# Side-chain replacements in a nanobody against a Rhabditidae CARD protein

The starting design was a nanobody (VHH) set against a mostly helical surface of a CARD domain-containing protein from Rhabditidae. All structures and effects described here were predicted, and none rests on a binding measurement.

Target sequence: MAVSCSQAVADIRATQAQHLDSLRPTLHGLNIKDIVPILVARNVLKSYEMGAVYSKDSIEAQVDVLIALLKTKSHWIGPLTDALIRNGQAPVAKKLLELQANA

Starting design: DVQLQESGGGSVQAGGSLTLSCTASGLVSSLDSMGWYRQAPGKERELIATIFSIGYIDYKDSVQGRFIITRDNTGDNTKSTVTLQMNRLKPEDTAVYYCNTYSASRKKDTWGQGTRVTVSS

This is the structural model for those sequences.
Amino acid sequence: MAVSCSQAVADIRATQAQHLDSLRPTLHGLNIKDIVPILVARNVLKSYEMGAVYSKDSIEAQVDVLIALLKTKSHWIGPLTDALIRNGQAPVAKKLLELQANA
Amino acid sequence: DVQLQESGGGSVQAGGSLTLSCTASGLVSSLDSMGWYRQAPGKERELIATIFSIGYIDYKDSVQGRFIITRDNTGDNTKSTVTLQMNRLKPEDTAVYYCNTYSASRKKDTWGQGTRVTVSS
């Protein structure tokens, strides 16, 4: 209760970043090139950010750029969930949402 | 296959409210999401609200806090109705609204026929 509003927001962002970091090994196993266009269509990423992801030479590096970008966004959970489901990764989407519910 | 029946819509003054309804029938137990898209004249169709079968609801930022999506399944899971309550409507909400469902197992989107909403200033 004594935590300031700016610290409450920082705690939420740190938790969300931890959730993304927890998903990193799972996301490294995915070809994310079909996920990123959905994130652009949902206005989570800009077209130039999609270019930054695709500029990397490996899926692992692309995933790392994607995670870094998502950590700067305020509303990524729903769009990423949709993209995962549409790409046959409903179990990953469920894991993400379970982490959110337990936070 | 899933079949969609939409209802609601119409014309309202800015600040008013409307409720859209969409009933899915058929293979509704396989649906992973239901939601609403809209398309304004001269613009691309955009997703505005989604309810996921795994228990998460997502809204486009511009409608967050004004629109409320809910889902109700009839008793034997042969029908599912999604409702979009649209409050504090603005002229920029004027569009044709489309119900959408997605099944990951079938890799299939299903679309309603579209419901016109007009918001006058």

Residues are numbered sequentially along each chain, without an antibody numbering scheme. The binder's CDR2 laid F52, I54, Y56 and D58 across target I77, G78, T81, D82, I85, A93 and L97. CDR1 residue D32 and CDR3 residue Y102 also met target I85, while Y102 and binder D109 engaged target R86. From the framework, Y37 and L47 reached target R42, and D61 hydrogen-bonded to target H75. Each round began from the best design so far, called the baseline.

## Round 1: Y56R + Y102F

Binder Y56 rested on target I77, G78 and L97, and binder Y102 on target I85 and R86. The variant was predicted to bind far worse and had no reliable pose. A charge beside nonpolar residues, the loss of the Y102 hydroxyl, or both may have been responsible.

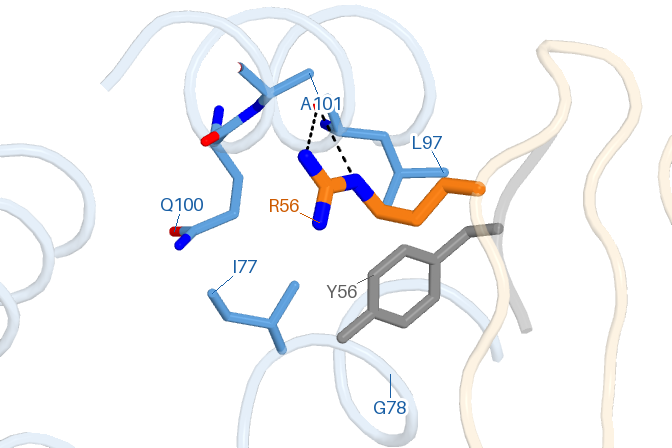
Y56R near target I77, G78 and L97, with the old side chain gray, the new one orange and target residues blue. Throughout, dashed lines are the polar contacts of just the one model drawn; a bond that most other predictions lack is treated as absent in the text.

## Round 2: Y56F + D58P

Both original CDR2 residues touched target G78, with Y56 extending to I77 and L97. Predicted binding was far worse, leaving the new contacts uncertain. Phenylalanine kept the ring, so the missing hydroxyl or proline's restriction of the backbone were plausible causes.

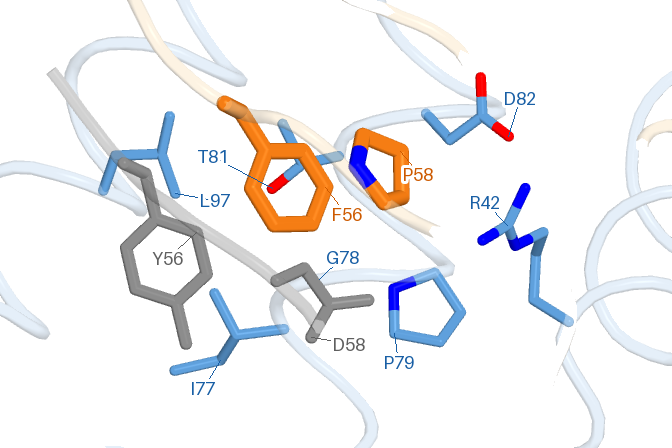
Y56F + D58P beside target I77, G78, P79 and L97.

## Round 3: Y102Q

Glutamine replaced the CDR3 tyrosine lying against target I85 and R86. This replacement alone was predicted to bind far worse. No dependable placement emerged, but a flexible amide probably could not cover isoleucine and the arginine stem as a broad ring did.

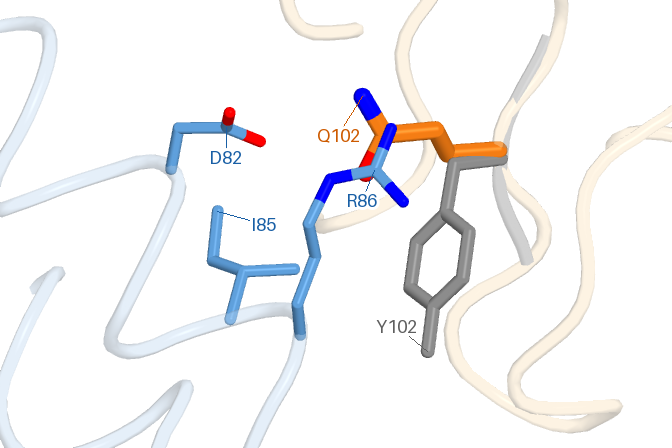
Y102Q superposed on the baseline pose, with target D82, I85 and R86.

## Round 4: D58Y + Y102G

Binder D58 sat against target G78, while Y102 covered target I85 and R86. The pair made predicted binding far worse, with no trustworthy complex. Glycine removed the side chain at 102 entirely, which may have sufficed regardless of the added bulk at 58.

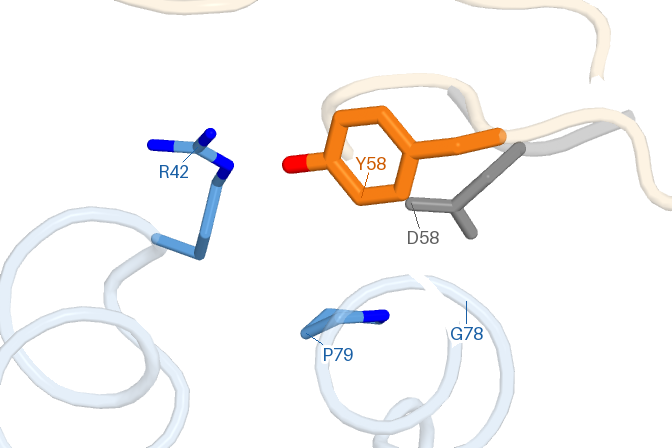
D58Y superposed on the baseline pose, with target R42, G78 and P79.

## Round 5: Y102R + A104L

In CDR3, Y102 contacted target I85 and R86, whereas A104 only grazed I85. The resulting nanobody was predicted to bind far worse and could not be placed with confidence. Arginine may have repelled target R86, or leucine crowded I85.

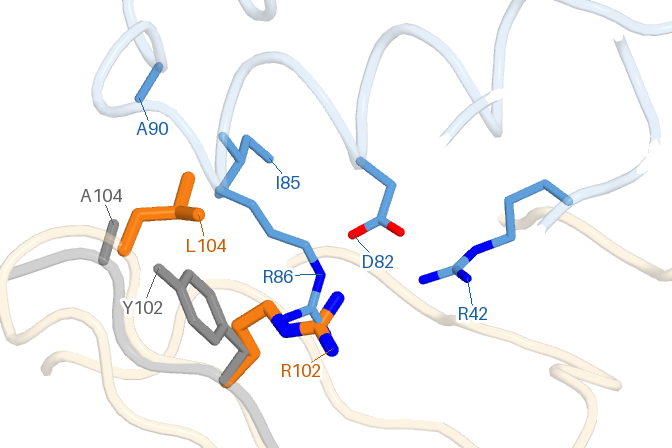
Y102R + A104L overlaid on the baseline pose, near target I85, R86 and A90.

## Round 6: F52W + Y56P

Binder F52 lay over target T81, D82 and I85, and Y56 over target I77, G78 and L97. Far worse binding was predicted, without a settled pose. Tryptophan may have been too large for this helical face, while proline removed a ring and could have distorted CDR2.

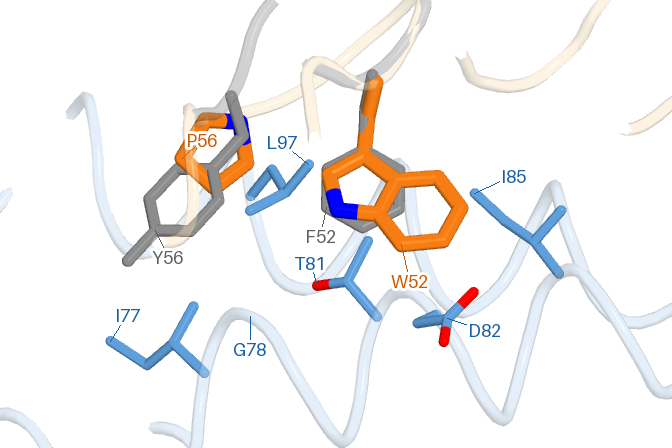
F52W + Y56P overlaid on the baseline pose, near target I77, T81, I85 and L97.

## Round 7: I54H + Y102W

Binder I54 touched target A93 and L97, and Y102 touched target I85 and R86. This combination was predicted to bind far worse, and its contacts were unresolved. Histidine may have been too polar for its neighbours, or tryptophan an awkward shape at 102.

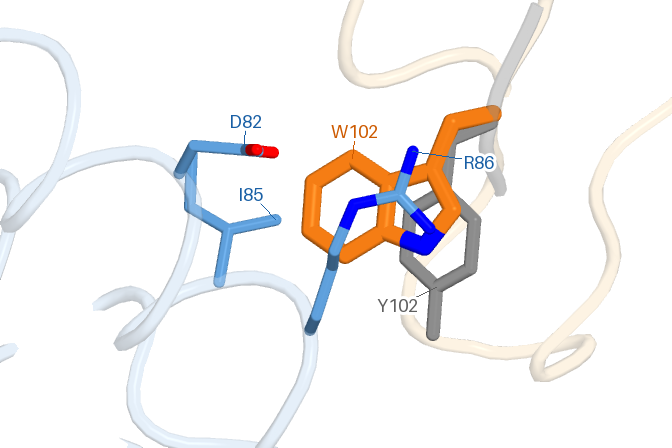
Y102W superposed on the baseline pose, with target D82, I85 and R86.

## Round 8: F52R + Y56I

The two CDR2 rings together covered target I77, G78, T81, D82, I85 and L97. Without them, the design was predicted to bind far worse and lacked a credible pose. Arginine could in principle pair with target D82, but any such attraction apparently did not offset the changes in packing.

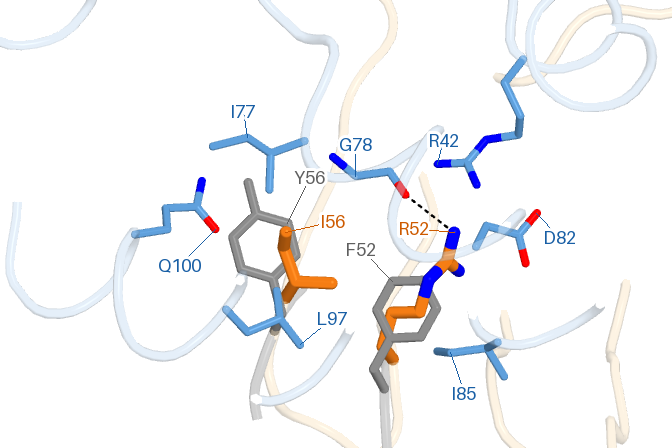
F52R + Y56I beside target I77, D82, I85 and L97.

## Round 9: F52K + D58L

Binder F52 met target T81, D82 and I85, and D58 met target G78. Predicted binding became far worse, with no clear arrangement of the chains, so the starting design remained the baseline. Burying lysine's charge or losing the polar group at 58 could explain the result.

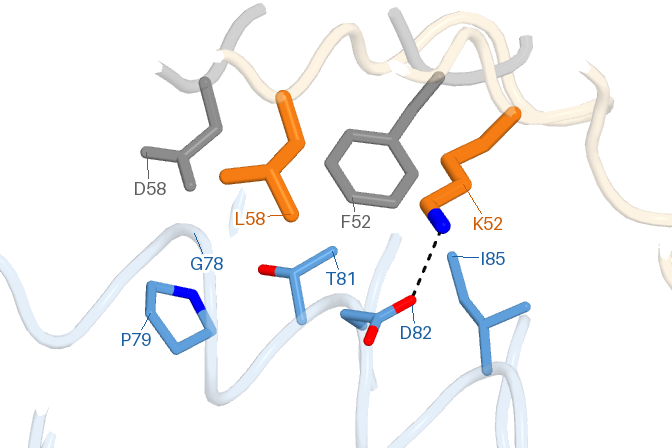
F52K + D58L beside target G78, T81, D82 and I85.

## Round 10: D32N + Y59V

CDR1 residue D32 leaned on target I85, while CDR2 residue Y59 had no consistent target contact. The variant was predicted to bind better and became the baseline.

N32 retained the I85 contact, V59 brushed target H75, and binder Y56 lost its contact with target G78. A neutral amide may be easier to shield from water beside isoleucine than a carboxylate, although this round did not separate the two replacements.

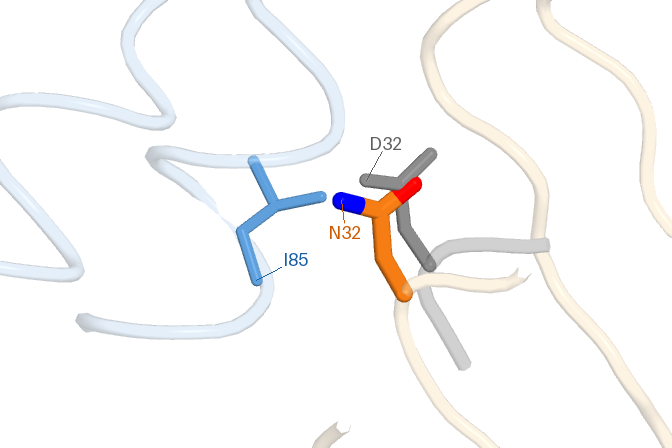
D32N beside target I85.

## Round 11: I54M + Y102N

In the new baseline, I54 rested on target L97, and Y102 still covered target I85 and R86. Replacing both was predicted to make binding far worse, and no reliable contacts could be assigned. Asparagine at 102 resembled the glutamine of round 3, so methionine need not have been the cause.

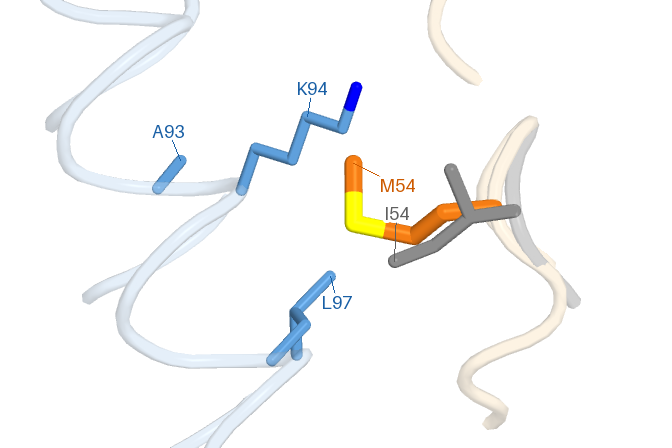
I54M overlaid on the baseline pose, near target A93, K94 and L97.

## Round 12: Y102N + A104M

Binder Y102 lay along target I85 and R86, with A104 at the fringe of I85. The design was predicted to bind far worse, its orientation uncertain. A longer nonpolar side chain at 104 apparently could not stand in for the lost ring.

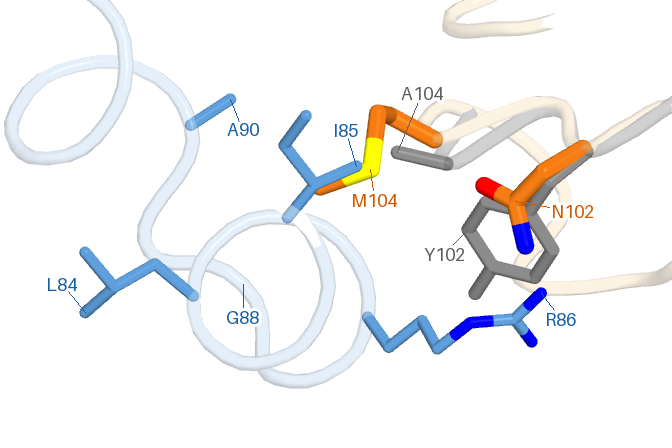
Y102N + A104M superposed on the baseline pose, with target I85, R86 and A90.

## Round 13: D58Y + Y102F

Binder D58 now hydrogen-bonded to target H75 besides touching G78, and Y102 remained on target I85 and R86. The prediction was for far worse binding, with no secure pose. Tyrosine may have disrupted the H75 bond or crowded the helix, though losing the hydroxyl at 102 could also have mattered.

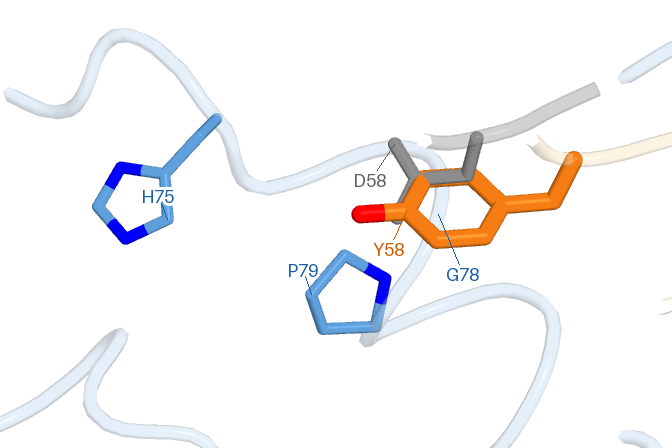
D58Y beside target H75, G78 and P79.

## Round 14: Y56P + Y102H

Binder Y56 contacted target I77 and L97, and Y102 contacted target I85 and R86. With both tyrosines replaced, the nanobody was predicted to bind far worse and found no convincing position. Both new side chains offered less nonpolar surface, which probably weakened the two patches.

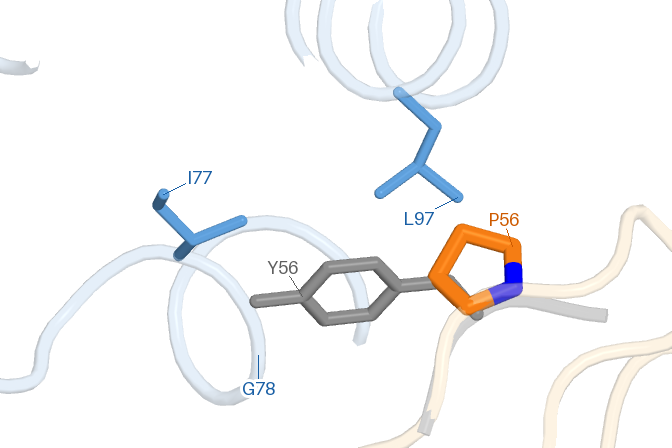
Y56P overlaid on the baseline pose, near target I77, G78 and L97.

## Round 15: I57K + V59Y

In CDR2, I57 had no lasting target contact, and V59, here returned to tyrosine, only skimmed target H75. This pair was predicted to bind better and was carried forward.

Neither K57 nor Y59 steadily touched the target, so the contacts did not explain the gain. Lysine may have suited an exposed position, or either replacement may have influenced the shape of CDR2.

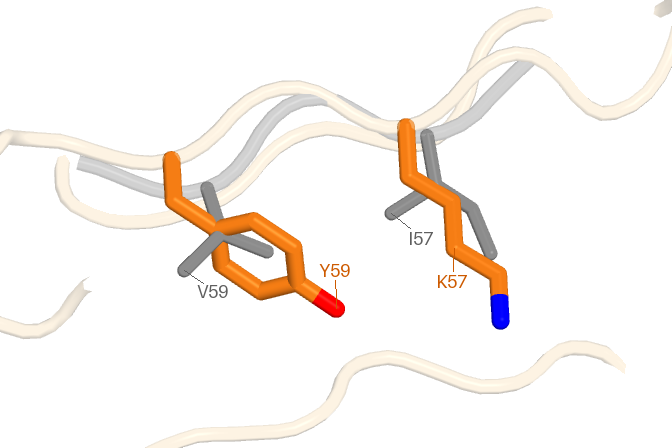
I57K + V59Y, with no target residue close enough to be drawn.

## Round 16: F52L + Y56V

Binder F52 now spanned target G78, T81, D82, I85 and L97, while Y56 reached target I77, L97 and Q100. The variant was predicted to bind far worse, without a dependable pose. Both new residues were hydrophobic, suggesting that ring size or shape mattered at one or both positions.

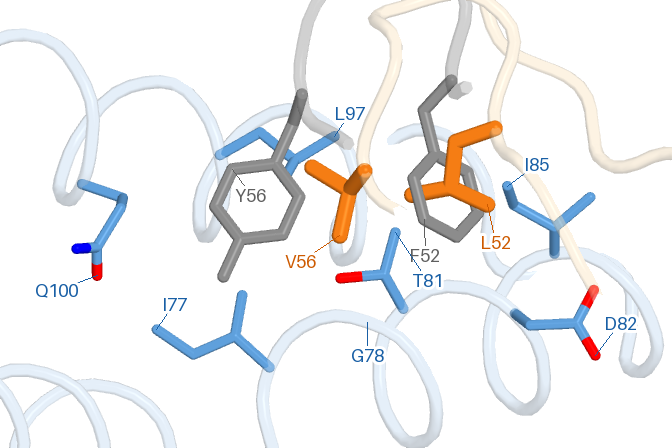
F52L + Y56V beside target I77, T81, I85, L97 and Q100.

## Round 17: F52M + Y102F

Binder F52 and Y102 both bordered target I85, within their wider patches. Predicted binding was far worse, and the new contacts could not be established. Methionine may have lacked the necessary flat surface, or the Y102 hydroxyl may have contributed; Y102F was never tested alone.

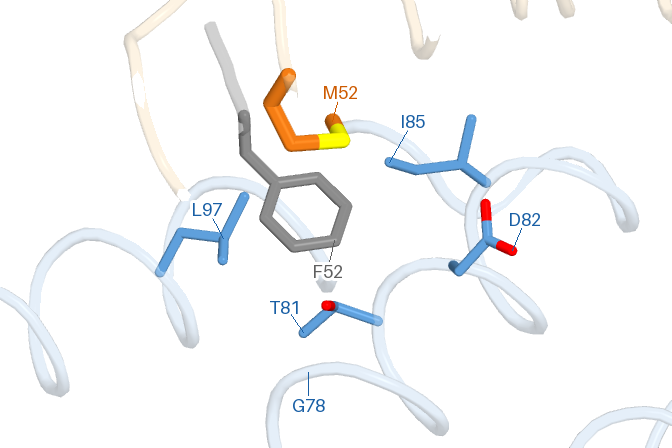
F52M beside target G78, T81, D82, I85 and L97.

## Round 18: I54L

CDR2 residue I54 lay against target K94, L97 and E98. The leucine variant was predicted to bind better and was kept. L54 touched only L97, so the gain did not reflect a broader contact. Moving the side-chain branch may have improved the fit to L97 or drawn nonpolar surface away from its charged neighbours.

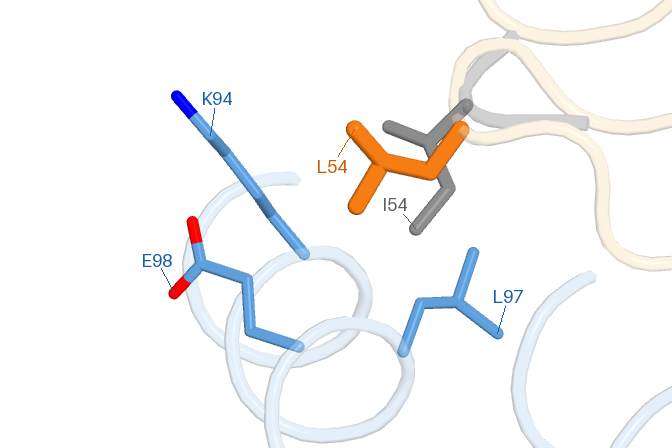
I54L beside target K94, L97 and E98.

## The final design and what the target favored

The best design carried D32N + I54L + I57K, with Y59 restored. It was predicted to bind far better than the starting design, and its interface was modelled with confidence.

Final design: DVQLQESGGGSVQAGGSLTLSCTASGLVSSLNSMGWYRQAPGKERELIATIFSLGYKDYKDSVQGRFIITRDNTGDNTKSTVTLQMNRLKPEDTAVYYCNTYSASRKKDTWGQGTRVTVSS

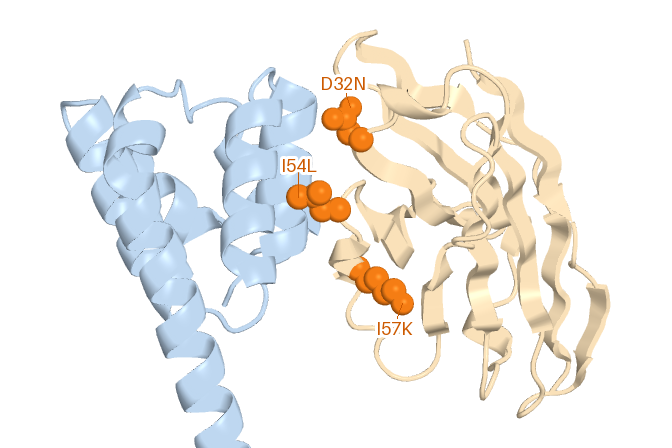
The final complex, with the target pale blue, the binder pale orange and side chains that differ from the start as orange spheres.

The predictions favored aromatic binder residues over the target's helices: F52 across target T81, D82, I85 and L97, Y56 against target I77, L97 and Q100, and Y102 against target I85 and R86. Acidic residues flanked these rings, with binder D58 and D61 hydrogen-bonding to target H75 and binder D109 forming a salt bridge with target R86. Framework L47 rested on target R42.

The predicted gains lay around this core. Leucine was preferred to isoleucine at binder position 54, the only gain isolated to one replacement. Neutral N32 beside target I85 and K57 outside the contacts were each favored as part of a pair.

The predictions argued against disturbing binder F52, Y56, D58 or Y102, since every variant that did so was expected to bind far worse, whether it introduced charge, proline, a smaller side chain or another ring. Among these, only Y102Q was tested alone, so the case was firmest for keeping tyrosine over target I85 and R86.